Client: A tyrosine sits between a proline and a serine in a helix of my target, a DSBA-like thioredoxin domain-containing protein from Actinomycetota. What can you say about binding there?

The target sequence is MTENSESTMEPIDVAADHVRGPLTGHLIVEYGDYECPYSRQAYRAIQRVEDGLDPGVRFAFRHFPLTEIHPHALAAAAAAEAAALQGRFWDMHDLLFHRQKALENDDLQRYAAELGLDIAQFDSDRAGAVVLRRIRRDVESGIASGEVLGTPTLFIDGVVHRAGYDAETLMAALTG

The starting minibinder is DEFDEDDPEVQAAEYEKVVAFLKRLYRRDGGTEGGRRAIRRAARARLKNMLHTEEEFEEFMAELEAQ

A model of the two together, with the target as the first chain:
């Protein structure tokens, strides 16, 4: 019985969403929080899946900062989007999860410097309305799905994935 | 040499944050049937990595509702 298999995810918008991987194939969408340890578990598992599959998997990340419990999550999401405006979304995404205990303002500026970003532009953009609206778009899409109530929440091919998100379970879901 | 999200102390700290949030939410919204249903859905989603059996989940919900 698969009462939970109906899709309620807002579809990928190639002009707005951050997507990587092959142009076709299975799609994983993660709603995640850069301060959430379980979102970091999913990050590591998805990297293993991406490395372990041929021809690979399409992956999209959408922001869902749990601001009620994670004081740095929104600022980290804003840093990722500010980096996106300079073409470096995925590089900042990796730094934020890899260094999840270091998400204060000075840490975020250091990451932007490590990526060679224009720091004045980065600082201006991450405080600006464009970046905040972009994050709100993702949050609202998660709420609209009715399925994103915590992080991580994964969708595979538009259907919420309720099983475990360790690499072996994800690979089985993608190949079975 | 980096942060280890699998560390039991990291997971326990996250659990405490989630529990505190759910208690606040129950105080705010737990007085109506609709609010209790929404809280139950949120608790299931937020605690799925932390509570391992339906019995553990139902015990948590009973304690939350006894607040």

Consultant: The structures and binding outcomes here are all computational estimates, and none has been measured. That tyrosine is the target's Tyr38. Each step mutates the binder and is compared with the parent sequence, the best design so far.

Client: Take p.Glu14Arg with p.Arg24Phe. Glu14 rests on the target's Pro37 and Tyr38 and hydrogen-bonds to His70; Arg24 bonds to its Glu68 backbone.

Consultant: Predicted binding is greatly reduced. No reliable pose emerges, perhaps because both mutations disturb hydrogen bonds.

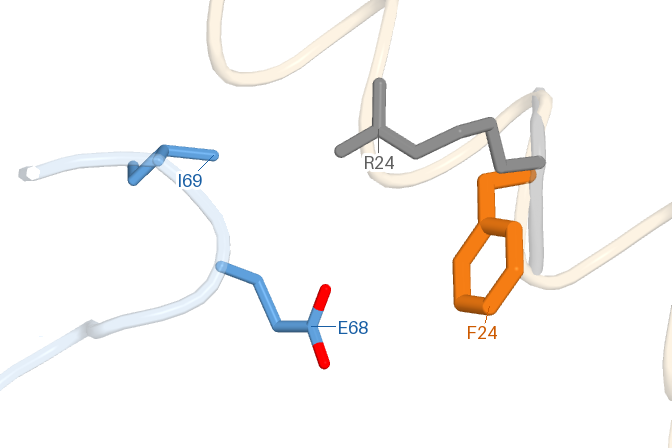
Here p.Arg24Phe is overlaid near target Glu68 and Ile69, with the old side chain gray, the new orange and target residues blue. The close-ups each come from a single predicted structure, whose polar contacts are dashed; the text goes by what most predictions agree on, which may be fewer bonds.

Client: What about p.Val10Thr and p.Glu14Phe? Both original residues touch the target's Pro37.

Consultant: The calculation strongly disfavors them and leaves the binder's placement uncertain. Phenylalanine cannot replace glutamate's hydrogen bond to target His70, which may matter.

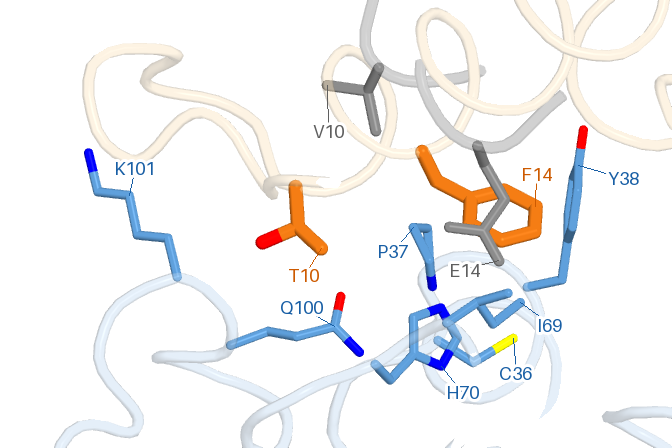
Mutations p.Val10Thr and p.Glu14Phe appear near target Pro37, Tyr38 and His70.

Client: And p.Glu5Arg with p.Phe21Leu? Glu5 forms salt bridges with target Arg40 and Arg44, while Phe21 lies against target Glu68 and Ile69.

Consultant: That is a predicted loss. Leu21 keeps those neighbors, but Arg5 has no lasting contact, possibly repelled by the target's arginines. The binder's Arg24 also loses its hydrogen bond.

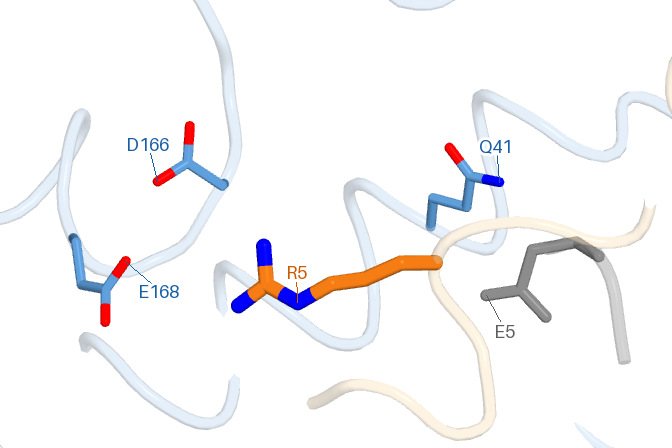
An overlay shows p.Glu5Arg with target Gln41, Asp166 and Glu168.

Client: Consider p.Arg46Ser and p.Lys48Met. Arg46 touches target Leu66 and bonds to the Leu149 backbone; Lys48 grazes target Pro152.

Consultant: They are predicted to impair binding severely. There is no dependable pose, and serine is probably too short to reach arginine's partners.

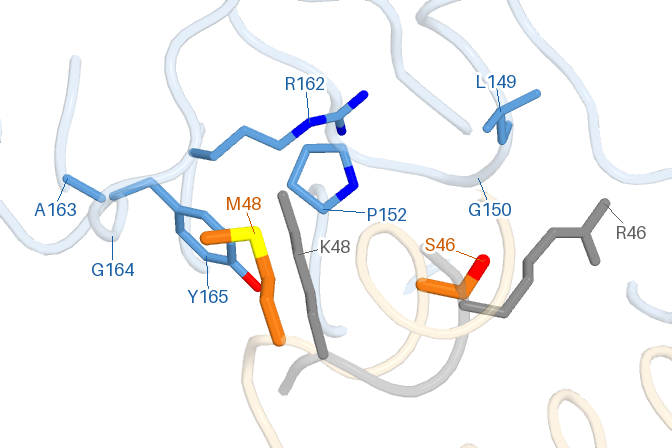
Mutations p.Arg46Ser and p.Lys48Met appear near target Leu149, Pro152 and Tyr165.

Client: How about p.Glu5Leu, removing those salt bridges, plus p.Val18Tyr, where valine skims target Ile69?

Consultant: A large predicted loss follows, without a trustworthy pose. Lost charge or crowding by tyrosine could be responsible.

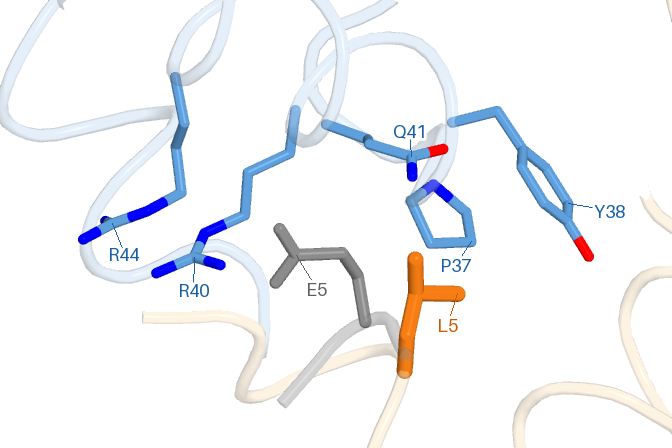
Mutation p.Glu5Leu is shown near target Arg40, Gln41 and Arg44.

Client: Suppose we take p.Val10Gly and p.Asn49Asp. Val10 covers target Pro37; Asn49 touches target Tyr38 and hydrogen-bonds to Tyr165.

Consultant: Predicted binding is essentially unchanged, so the parent sequence stays. Similarly shaped Asp49 keeps asparagine's contacts, while Gly10 only brushes the proline. A new salt bridge from binder Asp7 to target Lys101 may offset one lost between binder Glu5 and target Arg40.

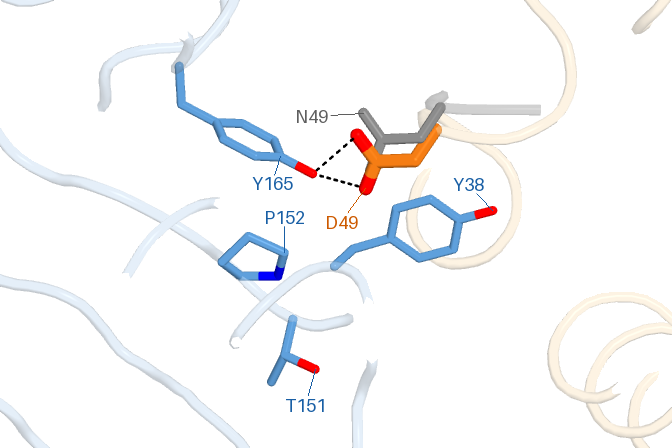
Mutation p.Asn49Asp appears with target Tyr38, Pro152 and Tyr165.

Client: What if p.Glu5Leu accompanies p.Phe21Tyr, at the ring against target Glu68 and Ile69?

Consultant: This is predicted to be tolerated, without displacing the parent sequence. Tyr21 keeps those contacts, and Leu5 lies against target Pro37, Tyr38 and Gln41. The salt bridges look dispensable, casting suspicion on p.Val18Tyr earlier.

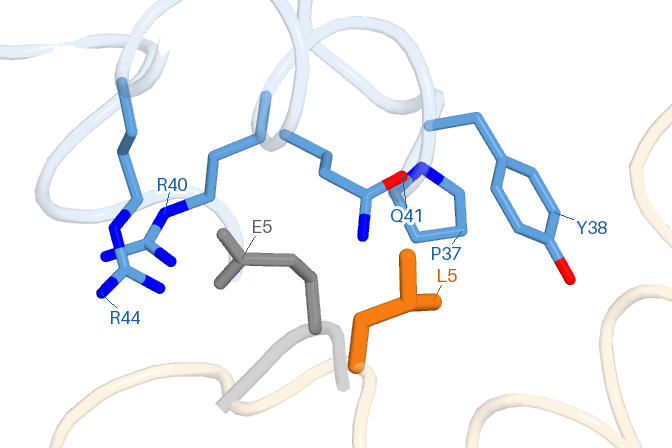
Mutation p.Glu5Leu is shown with target Pro37, Tyr38 and Gln41.

Client: And p.Glu5Ala with p.Asn49Phe, replacing the salt-bridging glutamate and the asparagine bonded to target Tyr165?

Consultant: Predicted binding is improved, and this becomes the parent sequence. Ala5 meets target Pro37, Tyr38 and Gln41. Phe49 nestles against target Tyr38, Pro152 and Tyr165, and binder Lys48 now touches Tyr165 too. Nonpolar packing on these rings plausibly helps, though neither mutation can be credited alone.

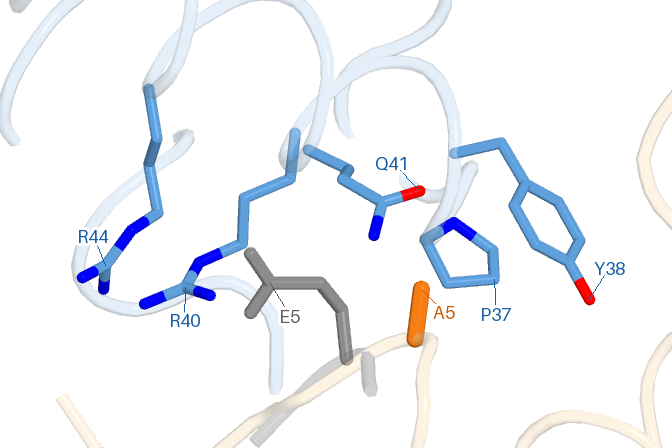
Mutation p.Glu5Ala appears near target Pro37, Tyr38 and Gln41.

Client: What of p.Val19Ala and p.Ala42Val? Val19 has no regular target contact, and Ala42 just brushes target Leu149.

Consultant: The pair is predicted to be advantageous and joins the parent sequence. Binder Lys48 gains a hydrogen bond to target Tyr165, but the mutated positions' contacts are unchanged and do not explain the result.

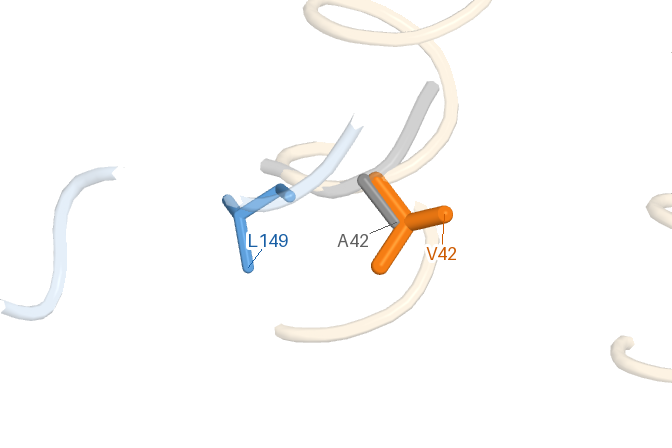
Mutation p.Ala42Val is shown beside target Leu149.

Client: Take p.Phe3Gln and p.Glu14Arg. Phe3 now only grazes target Arg40 and Lys101; Glu14 still bonds to target His70.

Consultant: They are predicted to be very damaging, and no convincing pose forms. Every Glu14 replacement has accompanied such a loss, suggesting that its size and hydrogen bonding suit this spot.

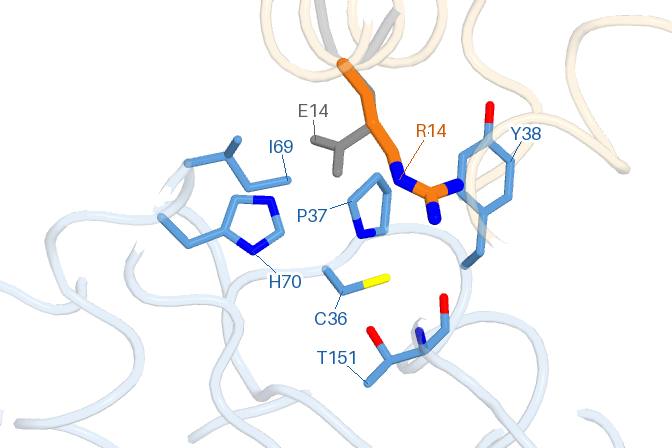
An overlay shows p.Glu14Arg near target Pro37, Tyr38 and His70.

Client: How do p.Gln11Lys and p.Gly31Ser fare? Gln11 skims target Tyr38, and Gly31 makes no persistent contact.

Consultant: Predicted binding stays about level, and neither is kept. Both positions remain peripheral, which probably explains it, although binder Glu2 gains a salt bridge with target Arg44.

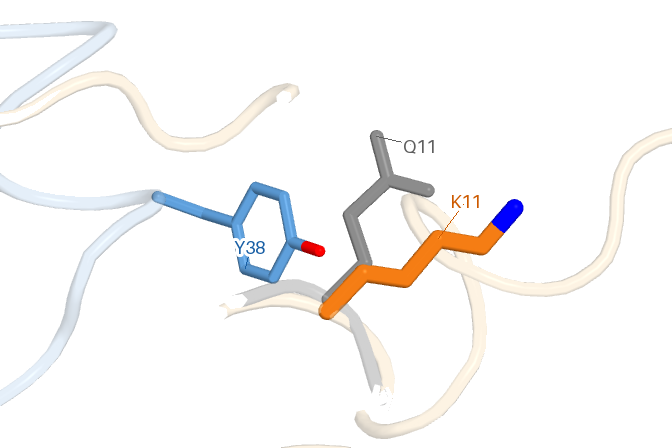
Mutation p.Gln11Lys appears beside target Tyr38.

Client: And p.Arg24Lys with p.Arg46Glu? These arginines bond to the target backbone at Glu68 and Leu149, respectively.

Consultant: Predicted binding is sharply reduced. Lys24 loses steady contact, and Glu46 only grazes the target around Leu66 and Leu149. Glutamate cannot donate a hydrogen bond to a backbone carbonyl, and lysine seems a poor substitute despite its charge.

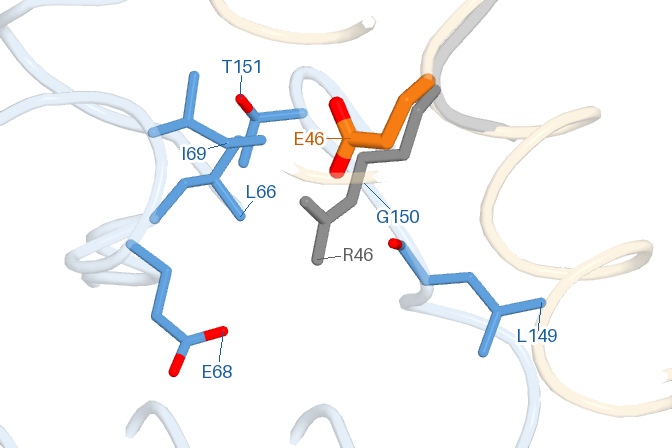
Mutation p.Arg46Glu is shown near target Leu66, Ile69 and Leu149.

Client: Consider p.Phe3Tyr and p.Phe21Lys, changing the ring skimming target Arg40 and Lys101 and the ring against target Glu68 and Ile69.

Consultant: The calculation heavily disfavors this. Yet Tyr3 packs against target Pro37, Gln100 and Lys101, and Lys21 forms a salt bridge with target Glu68. Binder Arg46 does leave target Leu66, but the contacts hardly explain so large a loss.

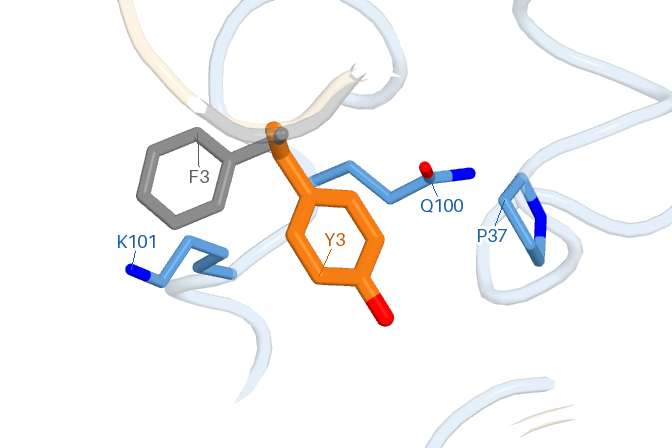
Mutation p.Phe3Tyr appears with target Pro37, Gln100 and Lys101.

Client: What about p.Phe21Glu, at that same ring, with p.Arg41Phe? Binder Arg41 lies on target Leu149 and bonds to the Gly146 backbone.

Consultant: The predicted loss is large, with no credible pose. Glu21 might repel target Glu68, and phenylalanine cannot supply arginine's hydrogen bond.

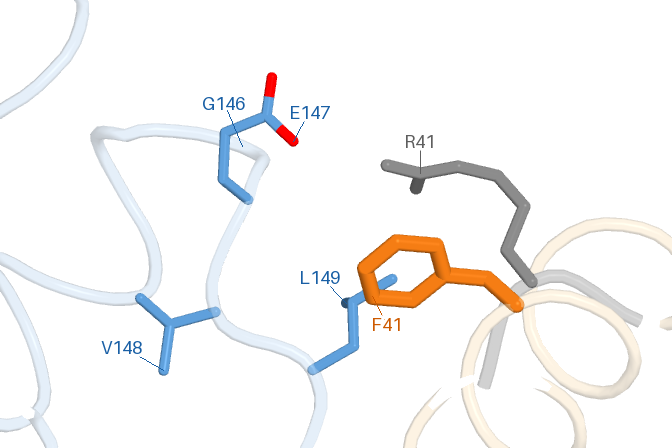
An overlay shows p.Arg41Phe near target Gly146 and Leu149.

Client: Suppose p.Arg41Phe comes with p.Phe3Asp, at the light contact with target Arg40 and Lys101.

Consultant: That is predicted to impair binding, though less severely. Asp3 only brushes target Arg40; Phe41 skims target Leu149 without the backbone bond, a likely cost. The milder outcome hints that Glu21 added harm in the previous step.

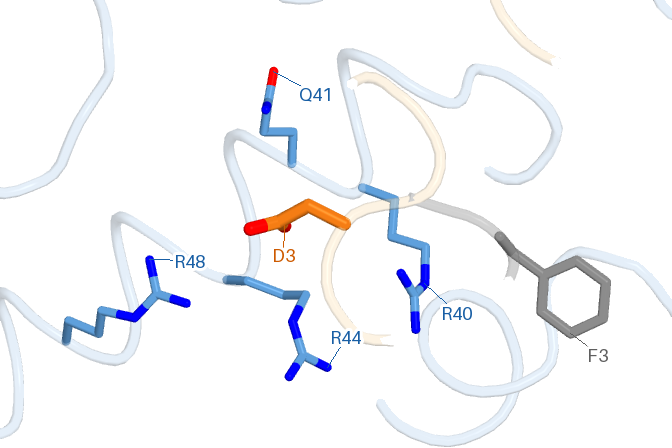
An overlay shows p.Phe3Asp with target Arg40, Gln41 and Arg44.

Client: And p.Arg46Phe with p.Phe49Tyr? Arg46 holds target Leu66 and Leu149, while Phe49 sits among target Tyr38, Pro152 and Tyr165.

Consultant: Predicted binding is much reduced. Tyr49 keeps its neighbors and adds a bond to the target's Pro152 backbone. Phe46 touches target Leu66 and Ile69 but loses Leu149, and binder Arg41 loses its backbone bond too. Those losses probably outweigh the addition.

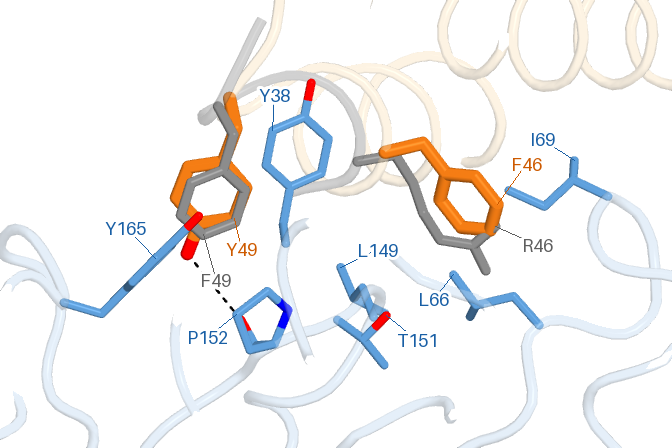
Mutations p.Arg46Phe and p.Phe49Tyr appear near target Leu66, Leu149 and Pro152.

Client: How about p.Arg41Ser, at the bond to target Gly146, and p.Met50Val, where methionine touches target Tyr38?

Consultant: They are predicted to be highly damaging. Val50 keeps its contact, but Ser41 seems too short for the bond and scarcely reaches target Leu149. Binder Lys48 also loses its hydrogen bond and approaches the like-charged target Arg162.

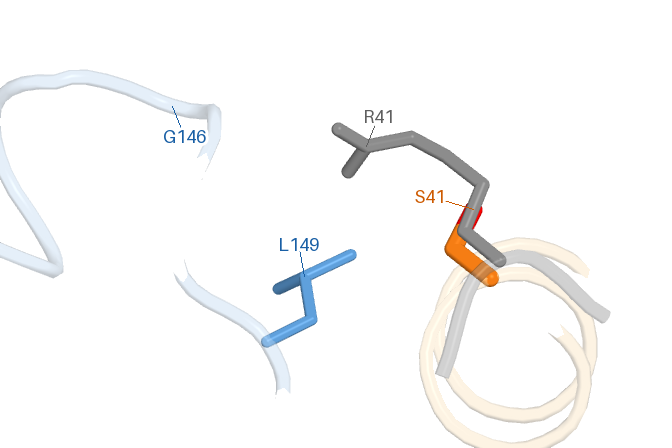
Mutation p.Arg41Ser is shown near target Gly146 and Leu149.

Client: Which design comes out best?

Consultant: The one carrying p.Glu5Ala, p.Val19Ala, p.Ala42Val and p.Asn49Phe. Its predicted binding is greatly improved over the start, with a confidently modelled interface.

Its sequence is DEFDADDPEVQAAEYEKVAAFLKRLYRRDGGTEGGRRAIRRVARARLKFMLHTEEEFEEFMAELEAQ

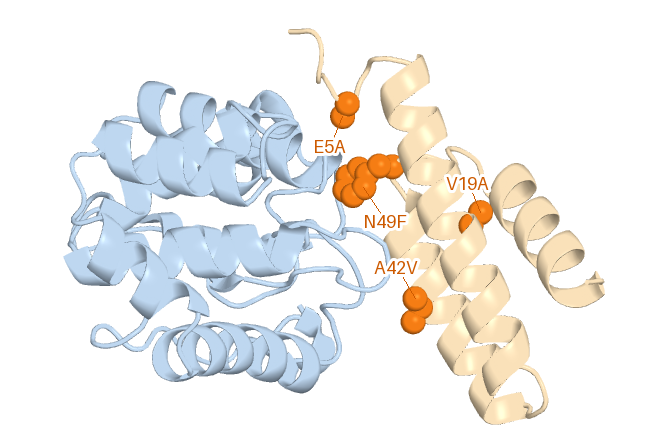
The final complex shows the target pale blue, the binder pale orange and the changed side chains as orange spheres.

Client: What does this target want from a binder?

Consultant: Because mutations come in pairs, individual preferences are inferences. The predictions favor glutamate at binder position 14 for target His70, and arginines at 24, 41 and 46 reaching the target backbone at Glu68, Gly146 and Leu149. They favor an aromatic ring at 21 against target Ile69, and phenylalanine at 49 among target Tyr38, Pro152 and Tyr165, supported by binder Lys48 and Met50. Position 5 accommodates a nonpolar residue beside target Pro37.

The predictions argue against replacing Glu14 or those arginines, putting charge at 21, or introducing arginine at 5 or tyrosine at 18. An added salt bridge alone is no assurance of a predicted gain.